Researcher: We have a nuclear transport factor 2 family protein from Acidobacteriota, perhaps one domain of it, and a 64-residue minibinder designed against it. The target sequence is MTISRDAVASFFRKFAASSNSKDTPAEISHFADVFVAAGPSGNAIVKVEDFAKVLPKRRQLLEASGLVHTSLKSFDVTASTDRHVVVNNTWEMSFKTQTHGEVTIPVSATFTIDMGGESPKVLVYLAHQDILQILRDRGMLAAN
The starting binder sequence is SAKQMAALLKVMFKPIIEIYEYVEENGEESAYKKNENGYFKVSKETLKLAKEILEEYRKYKKLA

Predicted complex (target, then binder):
């Protein structure tokens, strides 16, 4: 059975809604019990319960930087089996700041997703940029 | 595990950890020094959070 583009789009729609909802249980529900987080600052093997402990602090920093909304811009399925997909995805992060006005910052990632269980689960989350680094370089990190 | 948590904190928070490391070496006034594109504007609340994250990171690194 081939994984449809509509199934992947549905996953990202739910993922985005959970991220914007500030609902940690909803956000972590999209991840496997153990997954890999990777990015410019390194790699981690992550238990989802540990991820749940740190997410509120990260949201606090992003909101202190003016984060209002994150929206999916596009995605490209780069590999697929009957069960898994590898997806390049791009997002726009919208900030409302006192010091820099309204700013939109594009970010991107590569997800490896297990589509075969009761609901899709991210196995690998590879961030292409570190948004905190971008904000720091612009003088926006926690400046709102 | 402690090793896994330290790695997670680094992956998710390295830029804010570096801010507090800089503040420890240079004093709190350094949080407002200009860089090439401006200056850091870091609130007391953010410095407190950065301190907490750095202390947690160091704790797990020691236990690892």
């Amino acid at each position: 059975m081939t994984i449809s583009r509509d199934a992947v789009a549905s996953f990202f729609r739910k993922f985005a809604a959970s991220s914007n909802s500030k609902d940690t249980p909803a956000e972590i529900s999209h991840f496997a019990d153990v997954f890999v987080a990777a990015g410019p600052s390194g790699n981690a093997i992550v238990k989802v319960e540990d991820f749940a402990k740190v997410l509120p602090k990260r949201r606090q920093l992003l909101e202190a930087s003016g984060l209002v909304h994150t929206s999916l811009k596009s995605f490209d399925v780069t590999a697929s089996t009957d069960r898994h997909v590898v997806v390049n995805n791009t997002w726009e992060m919208s900030f409302k700041t006192q010091t820099h006005g309204e700013v939109t910052i594009p970010v991107s990632a590569t997800f490896t997703i297990d589509m075969g269980g009761e609901s899709p689960k991210v196995l690998v989350y590879l961030a292409h940029q570190d948004i905190l680094q971008i904000l720091r370089d612009r003088g926006m990190l926690a400046a709102n | 595990s402690a090793k896994q948590m330290a790695a997670l904190l680094k992956v998710m928070f390295k830029p804010i950890i570096e801010i507090y490391e800089y503040v420890e070496e240079n004093g709190e006034e350094s949080a407002y020094k200009k860089n090439e594109n401006g200056y850091f504007k870091v609130s007391k609340e953010t410095l407190k959070l950065a301190k907490e994250i750095l202390e947690e990171y160091r704790k797990y690194k020691k236990l690892a």
Where does the binder sit, and how far can we trust what we say about it?

Modeller: It covers a mostly apolar patch with charged edges. On the target, Phe51, Val54 and Leu61 line a helix that also carries Asp50, Lys57 and Arg58. Strand residues such as Ala44 and Val46 lie to one side, and Leu132, Arg136, Leu141 and Ala142 to the other. The binder's first helix supplies most of the contacts, through Leu8, Met12, Phe13, Pro15, Ile16 and Glu18. Its third helix adds Leu49, and a loop runs just before that helix. All of this is computed: a model predicts each structure, and its score for the interface, not a laboratory measurement, decides each verdict.

Researcher: Take p.Met12His + p.Ser43Trp. Met12, in helix 1, packs against the target's Phe51, Val54 and Arg58, and its backbone hydrogen-bonds to Arg58. Ser43, in the loop, only grazes the target's Ala142. Does the mutant gain or lose affinity relative to the parent sequence?

Modeller: It is predicted to lose affinity, by a large margin, so the parent sequence stays. The model finds no placement it trusts, which leaves no new contacts to read. Histidine is more polar than methionine and may suit the apolar neighbours less well, but the pair cannot show how much tryptophan contributes.

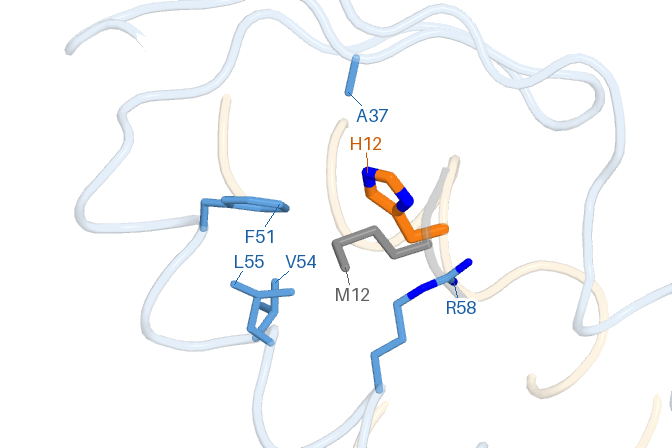
Close-up of p.Met12His laid onto the earlier design's pose, with the old side chain in gray, the new one in orange and target residues including Phe51, Val54 and Arg58 in blue. Throughout, dashed lines are the polar contacts of just the one model drawn; the discussion ignores those that don't recur across predictions.

Researcher: Now p.Met12Asp alone, at that same spot against Phe51, Val54 and Arg58. Is it affinity-enhancing, affinity-reducing or affinity-neutral?

Modeller: Affinity-reducing, and strongly so, in the prediction. The parent sequence is kept. Again the binder has no reliable placement. Aspartate could in principle attract the target's Arg58, but a charge beside Phe51 and Val54 probably costs more than that attraction returns. Here the mutation stands alone, so the loss belongs to position 12.

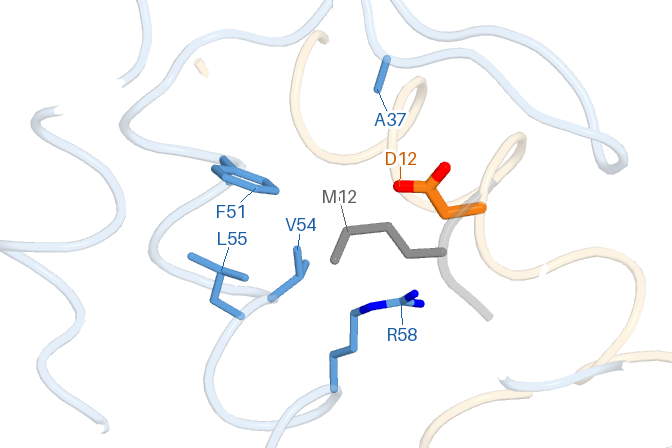
Close-up of p.Met12Asp laid onto the earlier design's pose, near the target's Phe51, Val54 and Arg58.

Researcher: Next is p.Thr46Ile, in helix 3, where Thr46 packs on the target's Ala142. Does it improve or worsen binding?

Modeller: It improves predicted binding, a plain gain, and Ile46 is carried forward into the parent sequence. The new side chain packs on the target's Leu61, Ala64 and Leu141. Elsewhere, binder Val11 picks up Ala37, Ile16 exchanges Leu141 for Leu132, and the backbone of Lys41 hydrogen-bonds with that of Ala142. The likely reason is that isoleucine offers more apolar surface than threonine to an apolar pocket.

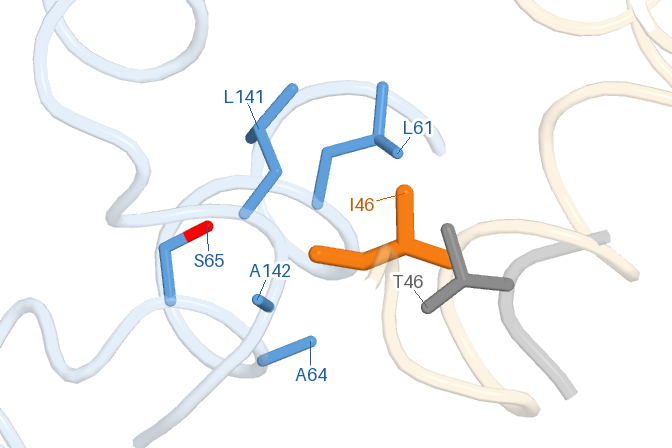
Close-up of p.Thr46Ile beside the target's Leu61, Ala64, Leu141 and Ala142.

Researcher: Then p.Val42Ala + p.Leu49Ile. Val42, in the loop, lightly touches the target's Leu141 and Ala142. Leu49, in helix 3, packs on Lys57, Gln60 and Leu61. Is affinity gained or lost?

Modeller: Lost, and heavily, according to the model; the parent sequence is unchanged. No dependable pose emerges. Both replacements are still apolar, so polarity does not account for the result, and the old contacts do not say which mutation matters more.

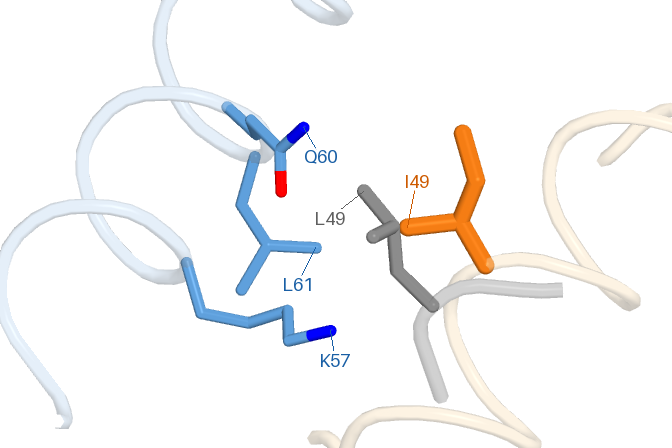
Close-up of p.Leu49Ile laid onto the earlier design's pose, near the target's Lys57, Gln60 and Leu61.

Researcher: What about p.Lys41Leu? Lys41 sits in the loop, and its backbone bonds with the backbone of the target's Ala142. How would you categorise it?

Modeller: Affinity-neutral by prediction, so the parent sequence keeps its lysine. The backbone hydrogen bond survives, and the leucine side chain now also packs on Ala142. That extra contact is with one small residue, which may be why it adds little.

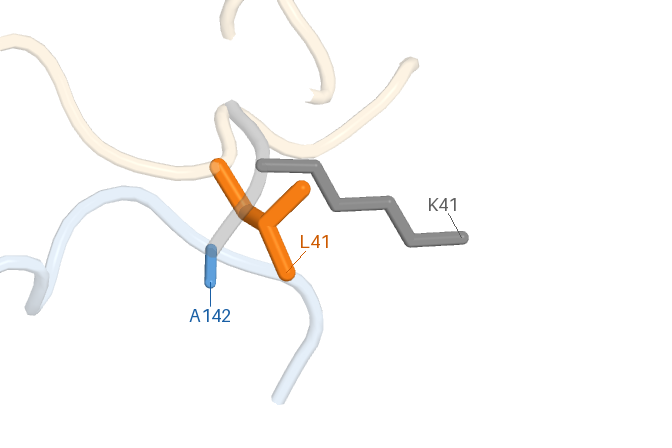
Close-up of p.Lys41Leu beside the target's Ala142.

Researcher: One residue earlier, p.Phe40Tyr. Phe40 has no steady contact with the target. Does the mutation improve or worsen binding?

Modeller: Neither; predicted binding looks about the same, and Phe40 stays in the parent sequence. Tyr40 does pack on the target's Arg138 and Gly139, so it makes contacts that phenylalanine lacks. The contact pattern does not explain why they bring no benefit.

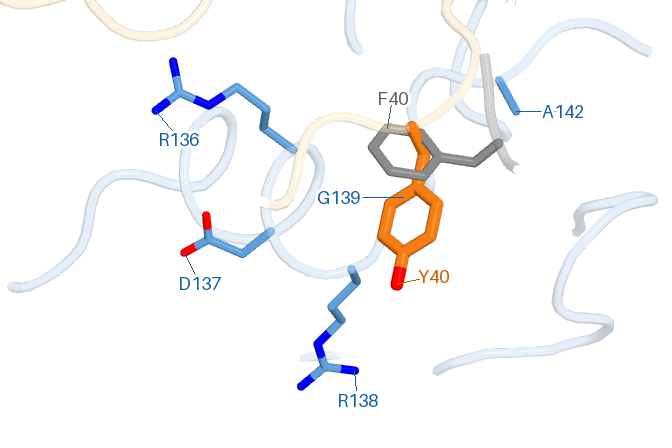
Close-up of p.Phe40Tyr near the target's Arg136, Arg138 and Gly139.

Researcher: Consider p.Leu9Ile + p.Glu52Asp. Leu9, in helix 1, lightly touches the target's Val54. Glu52, in helix 3, forms a salt bridge with Lys57. Does the mutant gain or lose affinity?

Modeller: Neither; affinity is expected to hold, and the parent sequence remains as it is. Ile9 touches Val54 as lightly as before, while Asp52 has no steady contact, perhaps because its side chain is shorter. Binder Met5 gains packing on Lys53, and Ile53 loses its packing on Lys57. So in this pairing, the salt bridge disappears without a visible penalty.

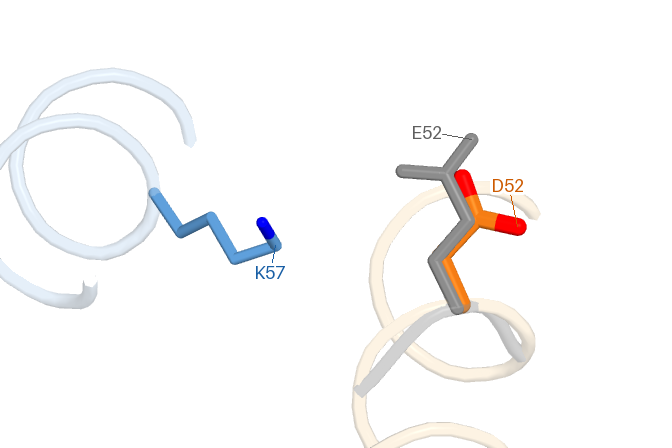
Close-up of p.Glu52Asp near the target's Lys57.

Researcher: Now p.Val42Ala + p.Glu52Val. Val42 still brushes Leu141 and Ala142, and Glu52 still pairs with Lys57. Enhancing, reducing or neutral?

Modeller: Affinity-reducing, with a large predicted drop, and the parent sequence stands. There is no trustworthy pose. Losing the salt bridge seems an incomplete explanation, since the Asp52 mutant loses it too and holds steady. Val42Ala appears in both this mutant and the earlier one with Ile49, which casts suspicion on it, but it has not been tried alone.

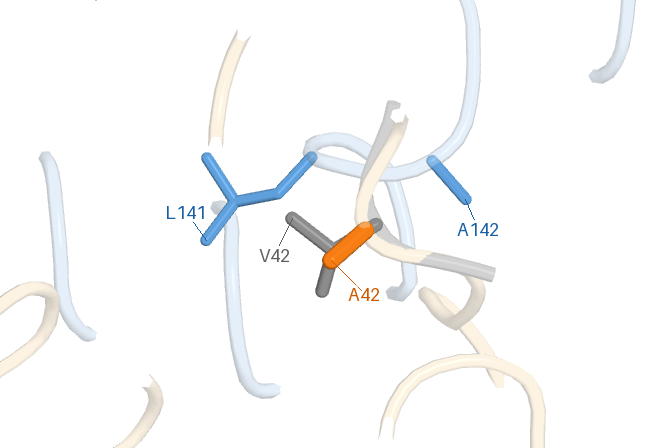
Close-up of p.Val42Ala laid onto the earlier design's pose, near the target's Leu141 and Ala142.

Researcher: And p.Leu8Trp + p.Leu49Glu? Leu8, in helix 1, packs on the target's Val46, Asp50 and Val54. Leu49 packs on Lys57, Gln60 and Leu61. Better or worse binding?

Modeller: Worse, by a plain margin in the model, so neither mutation is kept. Trp8 actually spreads over more of the target: Ala37, Ala44, Val46, Asp50, Phe51 and Val54, with a side-chain hydrogen bond to the backbone of Asp50. Glu49 hydrogen-bonds to Gln60 and keeps Leu61 but drops Lys57. Meanwhile Val11 loses Ala37, Met12 loses Phe51 and Ile16 loses Leu61. Those losses may outweigh the new contacts, though the pair does not reveal which mutation causes them.

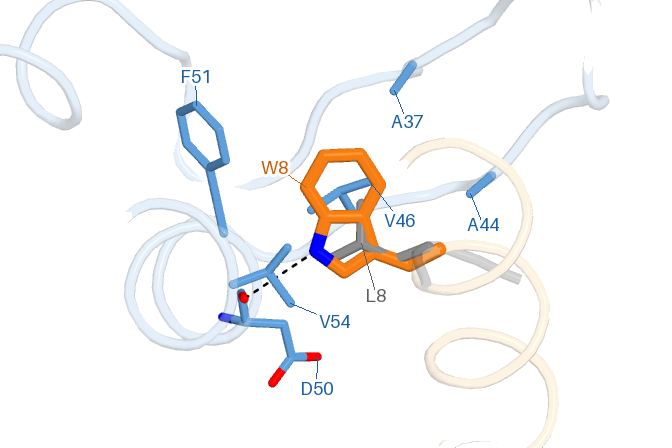
Close-up of p.Leu8Trp among target residues including Ala37, Val46, Asp50, Phe51 and Val54.

Researcher: Next, p.Met12Arg + p.Ile19Asp. Met12 has its contacts with Phe51, Val54 and Arg58, and Ile19, further along helix 1, packs on the target's Arg136. Is affinity gained or lost?

Modeller: The model expects a large loss, and the parent sequence is retained. It offers no pose worth interpreting. Arginine at 12 brings a positive charge towards the target's Arg58 and its apolar neighbours, a plausible source of trouble. Asp19 might contribute as well; this mutant cannot tell.

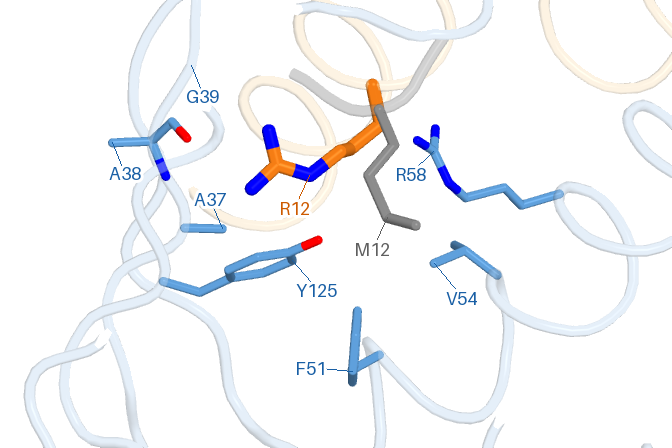
Close-up of p.Met12Arg laid onto the earlier design's pose, near the target's Phe51, Val54 and Arg58.

Researcher: Then p.Phe13Glu + p.Lys14Gln, both in helix 1. Phe13 packs on the target's Val54, Lys57, Arg58 and Leu61, and Lys14 packs on Ser41. Which category?

Modeller: Affinity-reducing, again by a large predicted margin; the parent sequence does not change. The pose is not reliable. Glutamate could attract Lys57 and Arg58, yet it gives up the broad apolar ring that faces Val54 and Leu61, and that may be the greater cost. The share due to Gln14 is unknown.

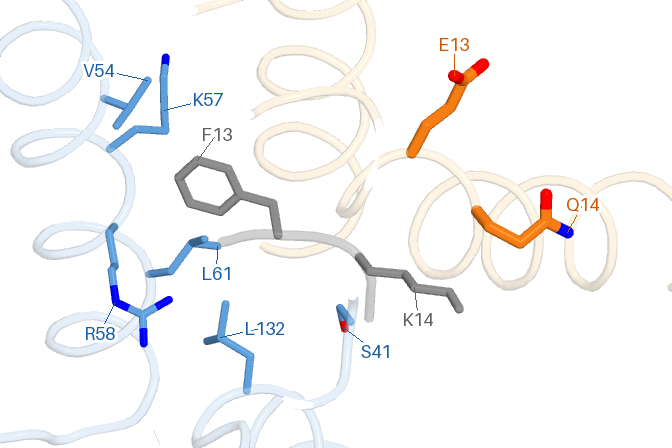
Close-up of p.Phe13Glu + p.Lys14Gln laid onto the earlier design's pose, near target residues including Ser41, Val54, Lys57 and Leu61.

Researcher: What of p.Gln4Asn + p.Lys10Glu, also in helix 1? Gln4 lightly touches the target's Ile45 and Lys47, and Lys10 lightly touches Ser41. Does the pair improve or worsen binding?

Modeller: Neither; it is predicted to be neutral, and the parent sequence carries on without it. Asn4 grazes Ala44 and Ile45, and Glu10 grazes Ser41 just as lysine does. With such slight contacts before and after, even a reversed charge at position 10 probably has little to act on.

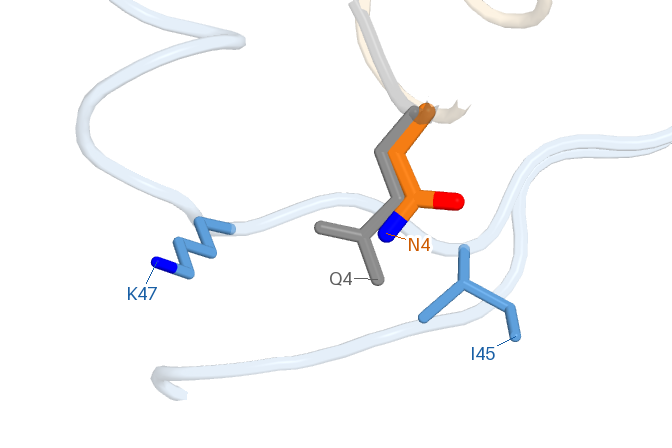
Close-up of p.Gln4Asn near the target's Ile45 and Lys47.

Researcher: Now p.Leu8Met + p.Val11Asn. Leu8 packs on Val46, Asp50 and Val54, while Val11 packs on the target's Ala37, Gly42 and Asn43. Gain or loss?

Modeller: Neither; predicted affinity is conserved, and the parent sequence keeps Leu8 and Val11. Met8 retains all three contacts and adds Phe51. Asn11 still packs on Ala37, and its side chain hydrogen-bonds to the backbone of Gly42. Binder Ser43 gains Ala142, while Phe13 loses Lys57. The likeliest reading is that one apolar side chain replaces another at 8, while at 11 a hydrogen bond makes up for lost packing.

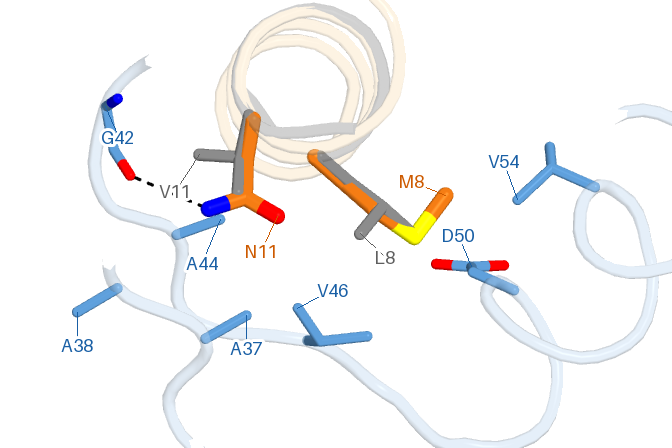
Close-up of p.Leu8Met + p.Val11Asn near target residues including Ala37, Gly42, Val46, Asp50 and Val54.

Researcher: Back to the loop with p.Phe40Pro + p.Lys41Tyr. Phe40 has no steady target contact, and Lys41 holds its backbone bond with Ala142. How do you class this one?

Modeller: Affinity-enhancing, a plain predicted gain, so Pro40 and Tyr41 both join the parent sequence. Pro40 still touches nothing steadily. Tyr41 packs on the target's Gly139 and Ala142, although the backbone bond is no longer seen. Nearby, Ile16 and Val42 pack on Leu141, and Ser43 packs on Ala142. Tyrosine's large aromatic side chain may help cover this edge, but the two mutations arrive together and the credit cannot be divided.

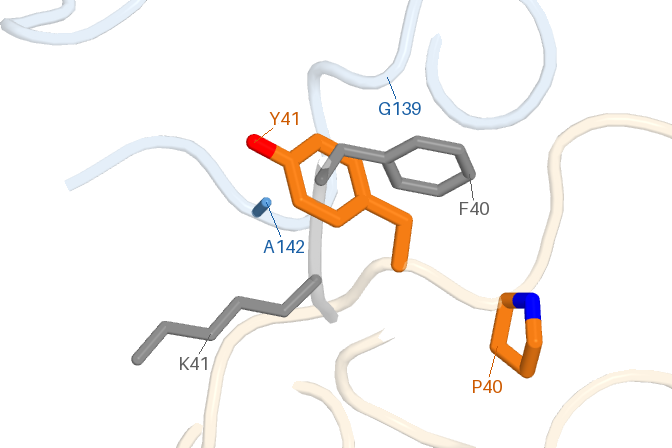
Close-up of p.Phe40Pro + p.Lys41Tyr near the target's Gly139 and Ala142.

Researcher: Position 13 again, this time p.Phe13Leu by itself. Phe13 faces Val54, Lys57, Arg58 and Leu61. Does leucine improve or worsen binding?

Modeller: It worsens predicted binding severely, and Phe13 stays in the parent sequence. The model has no firm placement for this mutant. Leucine is apolar but smaller and without a ring, so greasiness alone appears not to be enough here.

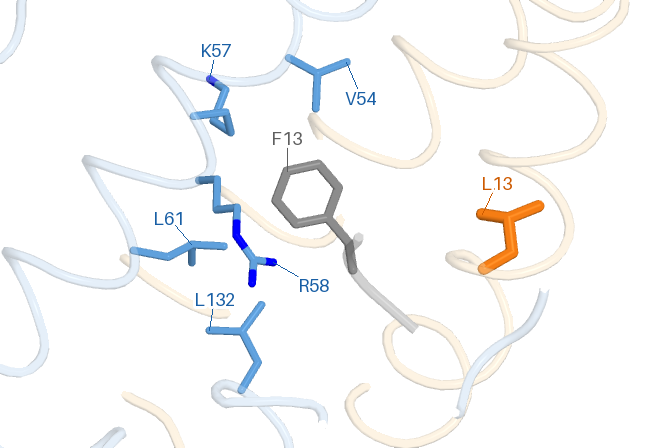
Close-up of p.Phe13Leu laid onto the earlier design's pose, near the target's Val54, Lys57, Arg58 and Leu61.

Researcher: And p.Phe13Trp, facing those same four residues? Does it gain or lose affinity?

Modeller: Neither; the model sees affinity as essentially unchanged, and the parent sequence keeps phenylalanine. Trp13 holds all four contacts and adds Leu132. In exchange, Ile16 loses Leu141, Ile46 loses Ala64 and Ile53 loses Leu61. Tryptophan probably succeeds in standing in for phenylalanine because it is also large and aromatic.

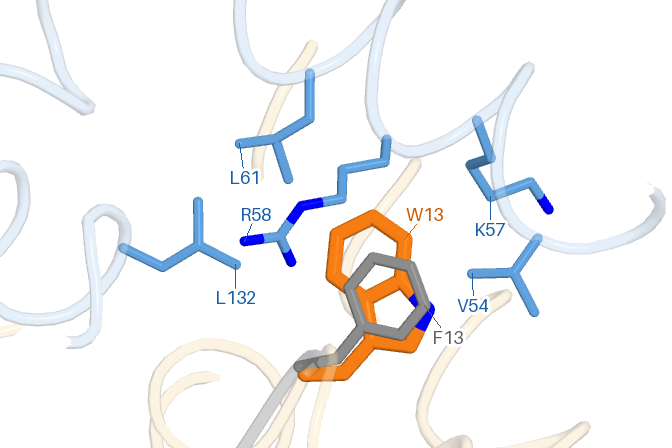
Close-up of p.Phe13Trp near the target's Val54, Lys57, Arg58, Leu61 and Leu132.

Researcher: Next, p.Glu18Trp. Glu18, in helix 1, makes a salt bridge with the target's Arg136. Enhancing, reducing or neutral?

Modeller: Affinity-reducing, with a large predicted fall; the parent sequence keeps its glutamate. Trp18 only skims Arg136, and Ile16 loses its packing on Leu132. The simplest inference is that the lost charge pairing matters, and tryptophan's size does not replace it.

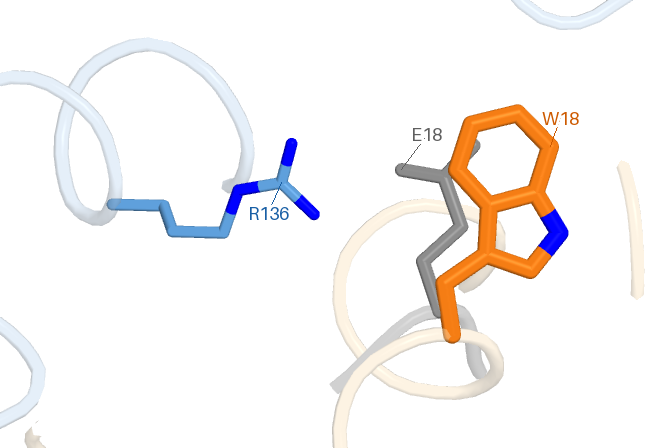
Close-up of p.Glu18Trp near the target's Arg136.

Researcher: Then p.Ala7Arg + p.Met12Gln. Ala7, in helix 1, packs on the target's Ala44, and Met12 has its usual partners, Phe51, Val54 and Arg58. Better or worse?

Modeller: Worse, by a wide predicted margin, and the parent sequence stands. No confident arrangement appears. Glutamine is uncharged but polar, so it may suit Phe51 and Val54 poorly. Arginine is also far bulkier than alanine, and its part in the loss cannot be separated.

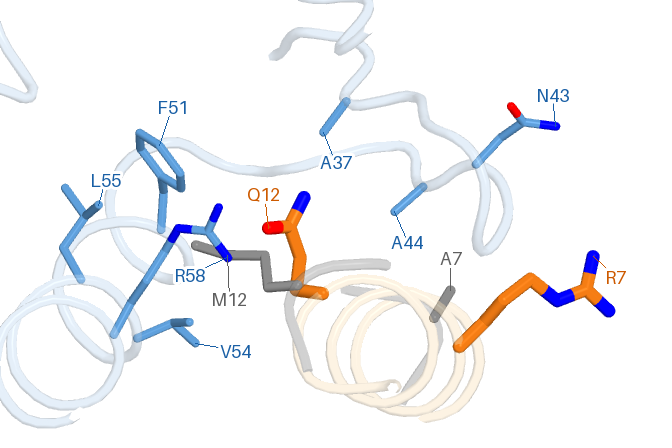
Close-up of p.Ala7Arg + p.Met12Gln laid onto the earlier design's pose, near target residues including Ala44, Phe51, Val54 and Arg58.

Researcher: Where does that leave the design?

Modeller: The best design carries p.Thr46Ile + p.Phe40Pro + p.Lys41Tyr, and its predicted binding is far better than that of the starting binder. Its sequence is SAKQMAALLKVMFKPIIEIYEYVEENGEESAYKKNENGYPYVSKEILKLAKEILEEYRKYKKLA

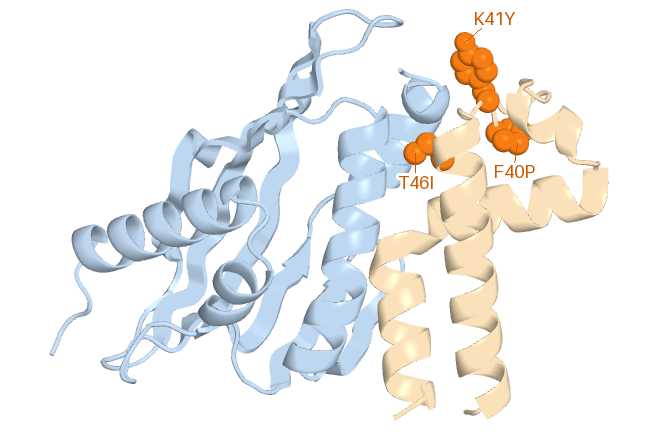
The whole final complex, with the target in pale blue, the binder in pale orange and the side chains that differ from the start shown as orange spheres.

Researcher: So what does this target want from a binder?

Modeller: The predictions favor an apolar helix 1 face with a charge at its edge. Position 12 favors methionine: aspartate alone fails, and histidine, arginine and glutamine fail in combinations. Position 13 calls for a large aromatic side chain, since phenylalanine and tryptophan perform alike while leucine falls far behind. Position 8 accepts leucine or methionine, the latter tested alongside Asn11. Position 18 favors glutamate, opposite the target's Arg136.

Researcher: And beyond helix 1?

Modeller: Isoleucine at 46 is the clearest single gain, filling the apolar area around the target's Leu61, Ala64 and Leu141. Tyrosine at 41 is favored together with proline at 40; leucine at 41 is merely neutral. Keeping Val42 and Leu49 is the cautious choice, because every mutant that changes either one does worse, though always with a second mutation present. The salt bridge from Glu52 looks less essential, and positions 4 and 10 appear tolerant of the changes tried. Above all, avoid polar or charged side chains at 12, and do not trade away the ring at 13 or the negative charge at 18. Whether any of these designs binds in reality remains unknown.